Scientist: The surface our binder covers is a patch of helices and loops on YjbR, a protein from Actinomycetes. The binder is a 74-residue miniprotein.

Target: MPDRPDVPPALVERLRGLLRFPECHEEDAWTGVRWRVRKATVAHVFGGEDQLFRVTFRAEPQEVRAFEHLGHPYFRAGWGVDAVGVVLDGGTDWDEMAELLTDSYCIQAPRQLADAVDRPEPAG

Starting binder: MEELIREARRHIGAIEPGSKANRELKKFLRRFRVLLKRSLEKARGVLEDYRPLMTPGLYAVVERMFDAEVAARQ

The two are predicted to dock like this:
Amino acid sequence: MPDRPDVPPALVERLRGLLRFPECHEEDAWTGVRWRVRKATVAHVFGGEDQLFRVTFRAEPQEVRAFEHLGHPYFRAGWGVDAVGVVLDGGTDWDEMAELLTDSYCIQAPRQLADAVDRPEPAG
Amino acid sequence: MEELIREARRHIGAIEPGSKANRELKKFLRRFRVLLKRSLEKARGVLEDYRPLMTPGLYAVVERMFDAEVAARQ
């Protein structure tokens, strides 16, 4: 079976910069790197067997279904009802990634912490 | 179509800035515009999934956007 590539340190650093939230902690996962608030996963970056990197995170139910409809680079992750992801490459919209990761934090975090976060304005 | 998009933005903009509905409906509009060009079926799906967040006025505008795209394909 094809191996999954290790996540480049520069990509982890990029995501770290977008995940500077209260009580949000970076840790090594079995594969890749994940960020958690308390016991909840906010984001997980890892390499796939297709040799592409992806980040998974949480989204509202209607957005999960939208990701399913949009298709690549968006996808619905298979391990949870509210888990989605983006395949990362040179065309990745990093302003959108900031929105999506902030929304995931606000879903996962206790309300008091989530309420303190400045959320990027979505493009309409 | 451009006038309908502006009208949809006005309806969303009338919702309290920073509210969950305001944020989600902006994301909806971005997704819906992409899907309208790709698949009417998928665009309808996204519209109906987000419908509980919409005011009746916004829903009416979005339906007109859908109908305009259907007509443009004729």
């Amino acid at each position: 079976m094809p191996d999954r590539p290790d996540v480049p340190p520069a990509l982890v650093e990029r995501l770290r910069g977008l995940l500077r939230f209260p009580e949000c902690h970076e840790e090594d996962a079995w594969t890749g790197v994940r960020w958690r608030v308390r016991k909840a996963t906010v984001a997980h970056v890892f390499g796939g067997e297709d040799q592409l990197f992806r980040v998974t995170f949480r989204a509202e139910p209607q957005e999960v279904r939208a990701f399913e409809h949009l298709g690549h680079p968006y996808f619905r992750a298979g391990w949870g009802v509210d888990a989605v992801g983006v395949v990362l490459d040179g065309g990745t919209d990093w302003d959108e990634m900031a929105e999506l990761l902030t929304d995931s934090y606000c879903i996962q975090a206790p309300r008091q912490l989530a309420d303190a976060v400045d959320r990027p304005e979505p493009a309409g | 179509m451009e006038e309908l998009i502006r009208e949809a933005r006005r309806h969303i903009g009338a919702i309290e800035p920073g509210s969950k509905a305001n944020r989600e409906l902006k994301k909806f509009l971005r997704r819906f515009r992409v899907l309208l060009k790709r698949s009417l079926e998928k665009a309808r799906g996204v519209l109906e999934d987000y419908r509980p967040l919409m005011t009746p006025g916004l829903y009416a505008v979005v339906e007109r956007m859908f109908d305009a795209e259907v007509a443009a394909r004729q």

What does that patch offer?

Colleague: Acidic side chains, including Glu63, Glu96, Glu99 and Asp103, a helical face bearing Ala66, His69 and Leu70, and a tail ending at Gly124. The binder meets it mainly with helices 2 and 3. Every structure and binding outcome here comes from computer models, not measurement.

Scientist: Each step is compared with the parent, the best design so far. Should N22A, R31Q and V34P go into affinity maturation?

Colleague: No; they are predicted to undermine binding badly, and no reliable pose emerges. In the parent's helix 2, Asn22 only grazes the target, Arg31 pairs with target Glu63 and Glu96, and Val34 rests on target Leu70. Glutamine removes a charge and proline disrupts helices, so either could contribute.

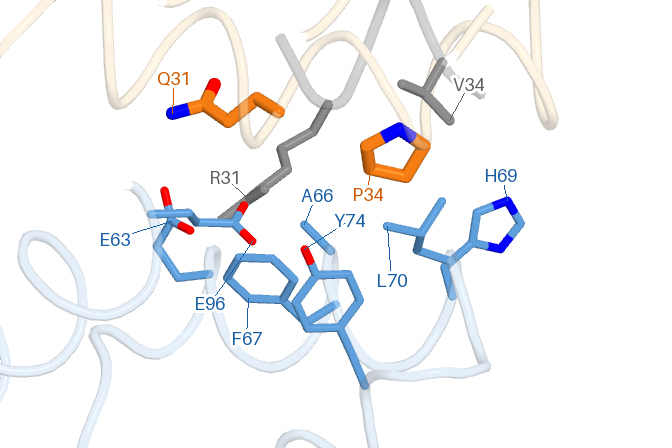
R31Q and V34P near target Glu63, Leu70 and Glu96, with old side chains gray, new ones orange and target residues blue. In every panel, a dashed line is a polar contact in that particular model; a bond that most other predictions lack is treated as absent in the text.

Scientist: Is the A21L, E24Q, K42R variant a stronger or weaker binder?

Colleague: Stronger, by prediction, so it becomes the parent. Binder Glu24 hydrogen-bonds to target Gln62 but sits near acidic Glu63 and Asp103; glutamine gives up the bond and probably relieves repulsion. Binder Arg42 keeps lysine's packing on target His69 and adds a hydrogen bond to its backbone. Position 21 makes no steady contact. The credit can't be divided.

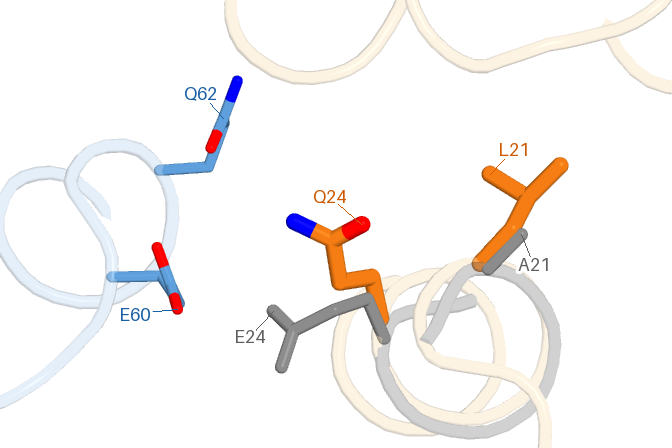
E24Q and A21L, with target Glu60 and Gln62.

Scientist: What is the expected effect of R30N, R42T and Y50L?

Colleague: Much weaker binding is expected, with no dependable pose. The parent's Arg30, Arg42 and Tyr50 reach target Ala123, His69 and Gln62, respectively. Every replacement is shorter and may fall short of its partner.

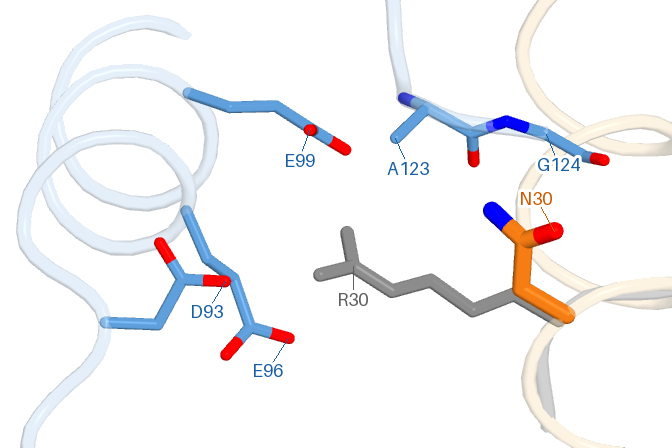
R30N overlaid on the parent's pose, near target Glu96, Glu99 and Ala123.

Scientist: Should we adopt R9L?

Colleague: No; predicted binding falls. Arg9, in binder helix 1, hydrogen-bonds to the backbone of target Gly124, which leucine merely brushes. Packing also loosens elsewhere, at target Glu63 and His69, so the lost bond need not be the cause.

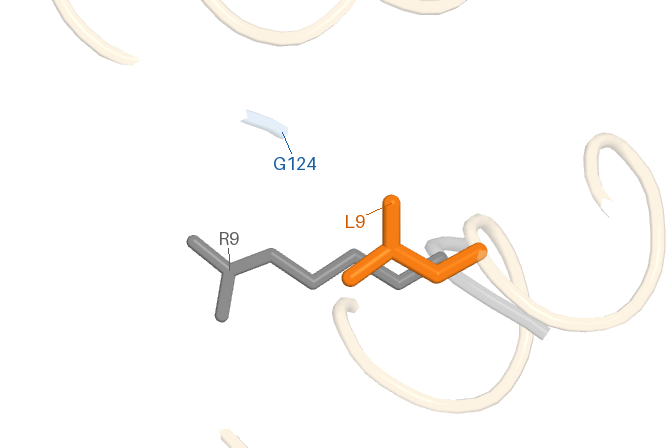
R9L beside target Gly124.

Scientist: Stronger or weaker with A8V, K27R and K37R?

Colleague: Weaker in the model. Binder positions 8 and 37 have no steady target contact. Binder Lys27 forms salt bridges with target Glu63 and Asp103 and packs on Pro122; arginine trades the Glu63 bridge for Glu99 and leaves Pro122. Binder Arg23 also loses its Asp103 bridge. Despite gains elsewhere, this suggests that side-chain shape matters here as well as charge.

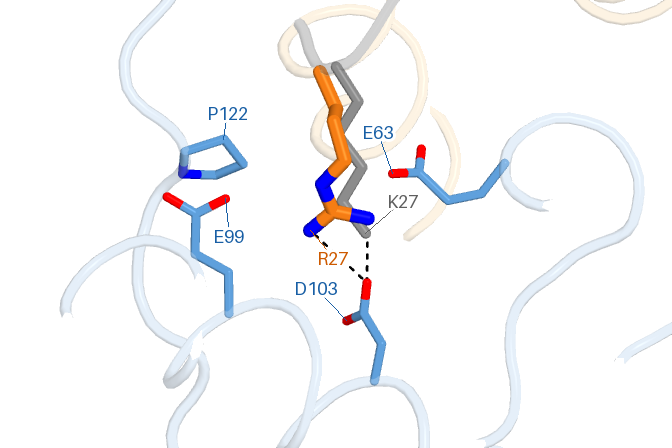
K27R among target Glu63, Glu99, Asp103 and Pro122.

Scientist: What should we expect from K26E, V46E and L53N?

Colleague: A large drop in predicted binding, and the pose becomes uncertain. The parent's Lys26 pairs with target Glu121, which glutamate would probably repel. In binder helix 3, Val46 covers target Ala66 and His69, and Leu53 lies on Gln62; both nonpolar side chains turn polar.

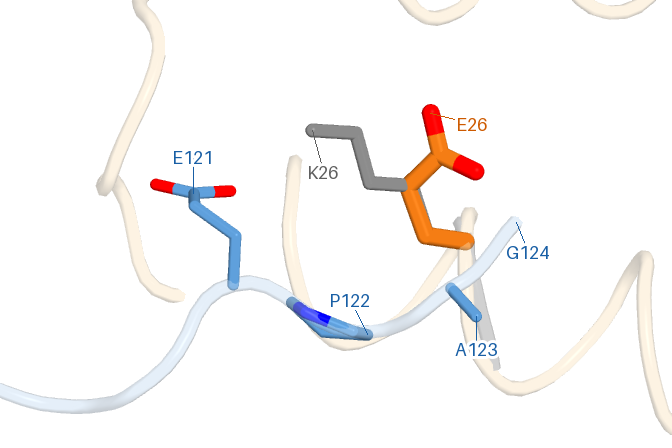
K26E superimposed on the parent's pose, near target Glu121 and Pro122.

Scientist: Do R9N, K26H and Y50T belong in the next round?

Colleague: No; modelled binding suffers greatly, without a convincing pose. Histidine, short and mostly neutral, is probably a poor substitute for binder Lys26 opposite target Glu121. The other mutations shorten binder side chains that reach target Gly124 and Gln62.

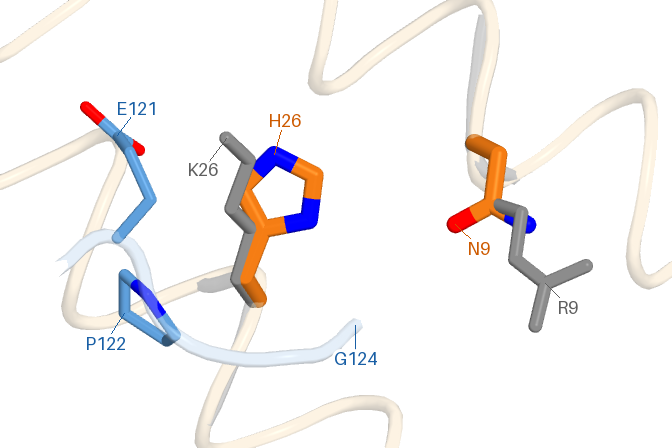
K26H and R9N placed on the parent's pose, with target Glu121, Pro122 and Gly124.

Scientist: Which way do K27V, L35I and L53I move binding?

Colleague: Toward far weaker, the model says. Binder Val27 keeps contact with target Pro122 but cannot make lysine's salt bridges. Binder Ile35 holds target Leu70 but loses His69, and binder Ile53 scarcely reaches target Gln62. All the new side chains branch close to the backbone, which may limit their reach.

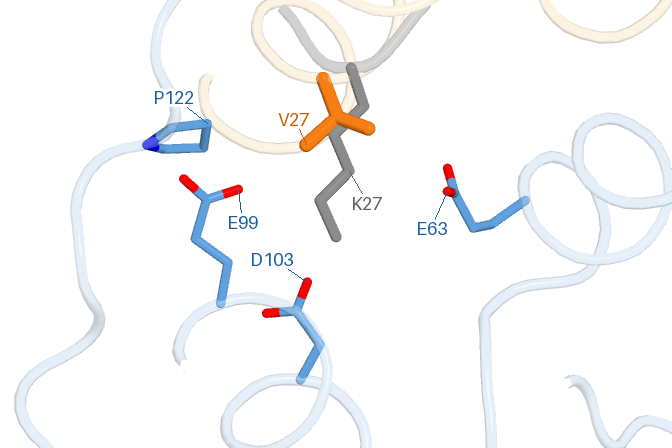
K27V with target Glu63, Asp103 and Pro122.

Scientist: And the expected effect of R9N, R38L and D49E?

Colleague: Binding is expected to diminish sharply, and no pose is trustworthy. The parent's Arg38 hydrogen-bonds to the backbone of target Leu70, which leucine's side chain cannot do. Binder Asp49 engages target Arg65 and His69, where glutamate may be too long. Binder Arg9's bond to target Gly124 is at stake too.

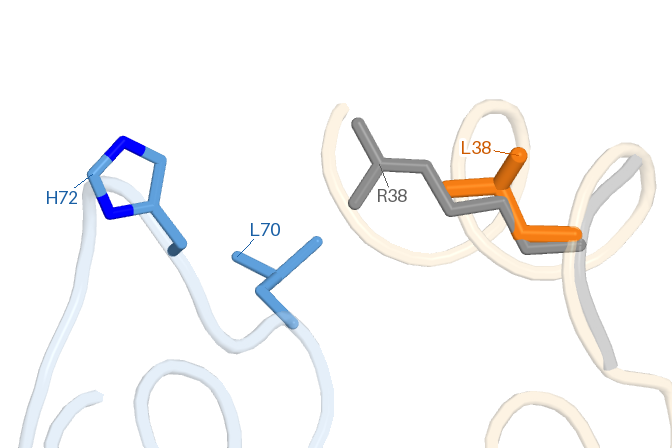
R38L set on the parent's pose, near target Leu70 and His72.

Scientist: Should Q24H, K27P and L35Q go forward?

Colleague: No; predicted binding is far poorer, with no settled pose. The parent's Gln24 makes only glancing contact. Proline, though, removes Lys27's charge and probably distorts helix 2, while glutamine puts a polar group where binder Leu35 covers target His69 and Leu70.

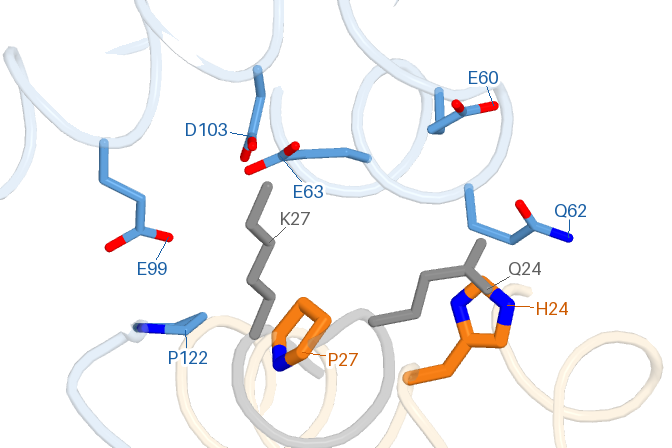
K27P and Q24H laid over the parent's pose, near target Gln62, Glu63 and Asp103.

Scientist: Is V62A stronger or weaker?

Colleague: Neither; predicted binding is about equal, and the parent stays. This position in binder helix 4 makes no steady target contact either way. Binder Lys27 loses touch with target Glu63, apparently at little cost.

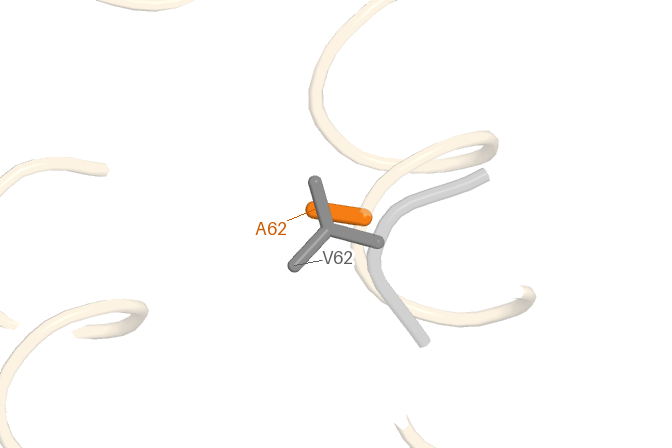
V62A, with no target residue close enough to draw.

Scientist: What do you expect of R9E, R31Y and E41A?

Colleague: They are expected to enhance binding, and all enter the parent. Binder Tyr31 gives up arginine's salt bridges, but hydrogen-bonds to target Glu63 and packs against Glu63, Ala66 and Leu70. A ring with a hydroxyl plausibly suits this boundary between acidic and nonpolar surface. Binder Arg30 picks up target Glu96 and the Ala123 backbone. Binder Glu9 and Ala41 make no steady contact, so the old bond to target Gly124 looks dispensable. No mutation is isolated here.

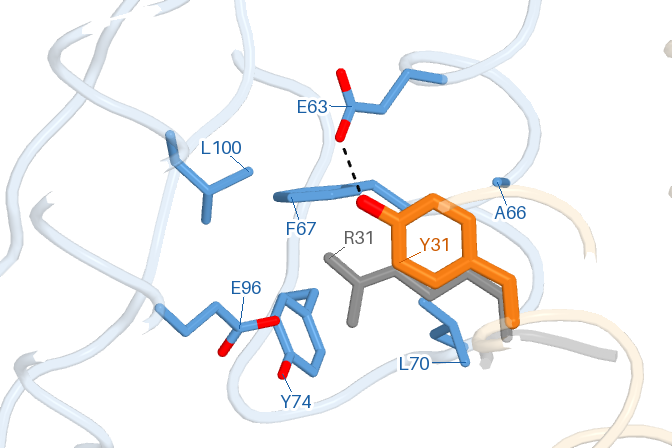
R31Y among target Glu63, Ala66, Leu70 and Glu96.

Scientist: Are N22W, Q24M and K27A worth including?

Colleague: No; they are predicted to weaken binding greatly. Binder Trp22 finds no steady partner, Met24 only skims target Gln62, and Ala27 loses lysine's salt bridges and its packing on target Pro122. The pose shifts, and binder Arg23 leaves target Arg119 and Pro120. Losing the lysine is a plausible cause.

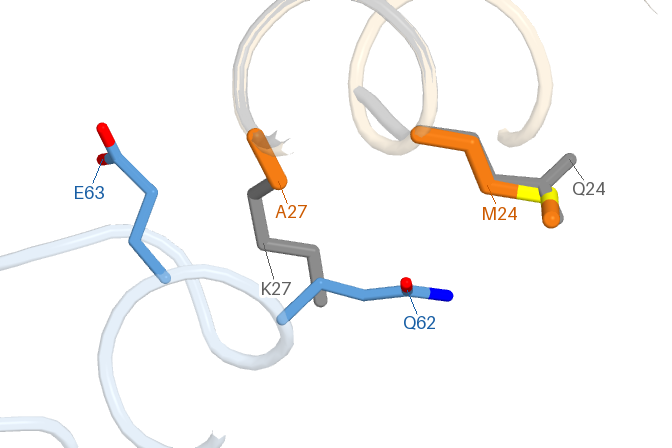
K27A and Q24M near target Gln62 and Glu63, with the parent laid onto the new pose.

Scientist: Does V46L make a stronger or a weaker binder?

Colleague: A stronger one, as computed, and it joins the parent. This lone mutation in binder helix 3 keeps the same partners, target Ala66 and His69, so the contacts don't explain the gain. Leucine may fill the space better, and it generally favors helices more than valine does.

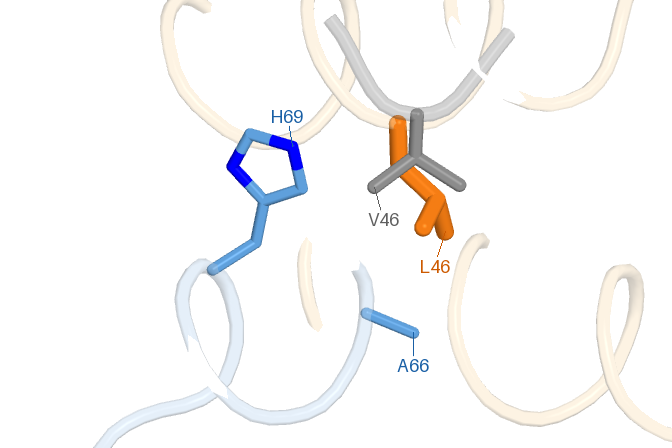
V46L against target Ala66 and His69.

Scientist: What effect is expected from Q24F, L35V and L46G?

Colleague: A steep fall in predicted binding, with no credible pose. Binder Leu35 and Leu46 together cover target Ala66, His69 and Leu70. Valine and glycine would thin that cover, and glycine may loosen helix 3. Phenylalanine at binder position 24 also brings bulk near acidic residues.

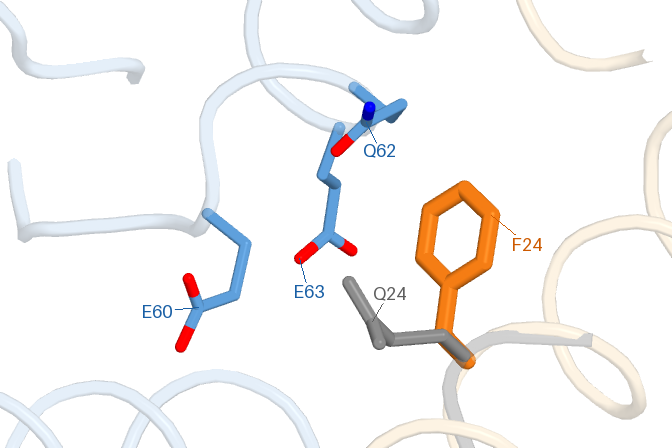
Q24F overlaid on the parent's pose, near target Glu60, Gln62 and Glu63.

Scientist: Should we take up Q24M, R33Q and L35F?

Colleague: No; computed binding is much worse. Binder Met24 gains packing on target Glu60, Gln33 loses a faint touch on target Gly124, and Phe35 adds target Ala66 to leucine's partners. But in binder helix 3, Leu46 and Asp49 lose contacts with target His69, and Leu53 leaves Gln62. The larger ring may be crowding that helix.

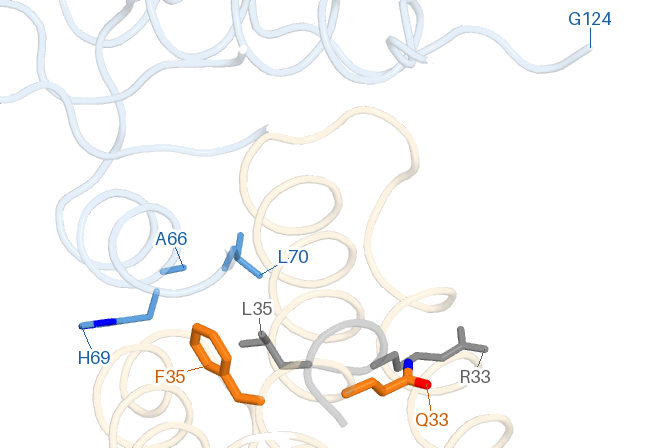
L35F and R33Q, with target Ala66, His69, Leu70 and Gly124.

Scientist: Stronger or weaker for F66Y?

Colleague: Neither; the prediction hardly moves, so we keep the parent. Neither ring at this position in binder helix 4 contacts the target steadily.

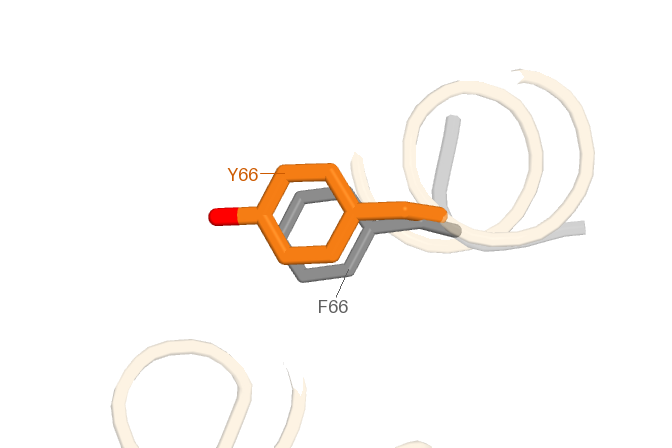
F66Y, with no target residue near enough to show.

Scientist: What is expected of R33N, V34E and L35I?

Colleague: Greatly diminished binding is expected. Binder Asn33 loses the slight contact with target Gly124. Binder Glu34 still lies on target Leu70, but puts a probably unfavorable charge against a nonpolar side chain. Binder Ile35 again misses target His69.

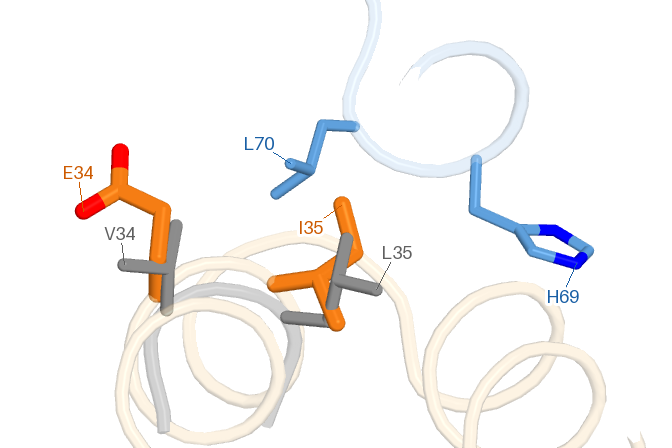
L35I and V34E beside target His69 and Leu70.

Scientist: Should R73Q go into affinity maturation?

Colleague: It's optional; predicted binding is essentially unchanged, and the parent stands. Near the end of binder helix 4, neither side chain has a steady target partner.

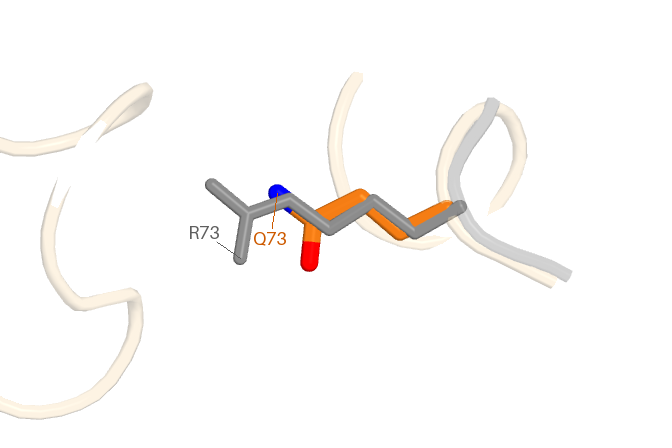
R73Q, with no target residue within drawing range.

Scientist: Which design comes out best overall?

Colleague: The one carrying R9E, A21L, E24Q, R31Y, E41A, K42R and V46L. It is predicted to bind far better than the start, with a confidently modelled interface.

Final binder: MEELIREAERHIGAIEPGSKLNRQLKKFLRYFRVLLKRSLARARGLLEDYRPLMTPGLYAVVERMFDAEVAARQ

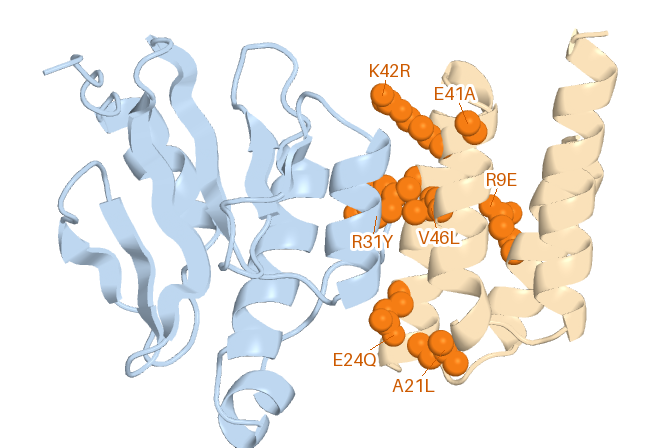
The final complex, target pale blue and binder pale orange, with side chains that differ from the start as orange spheres.

Scientist: So what does this target want from a binder?

Colleague: The predictions favor long, positive side chains along binder helix 2: Lys20 for target Glu60, Lys26 for Glu121, Lys27 for Glu63 and Asp103, and Arg30 for Glu96 and Glu99. Neutral glutamine at binder position 24 and tyrosine at 31 both arrive in improved variants.

Over target Ala66, His69 and Leu70, they favor fitted nonpolar side chains: binder Val34, Leu35 and Leu46, the last being the only gain traced to one mutation. Around these, binder Arg38 and Arg42 bond to the target backbone, Asp49 pairs with target Arg65, and Tyr50 and Leu53 cover target Gln62.

They disfavor proline in helix 2, charge on the nonpolar patch, and replacing binder Lys26, Lys27 or Leu35, even with similar residues, though these warnings all rest on combined mutations. The helix 4 changes tried make little predicted difference.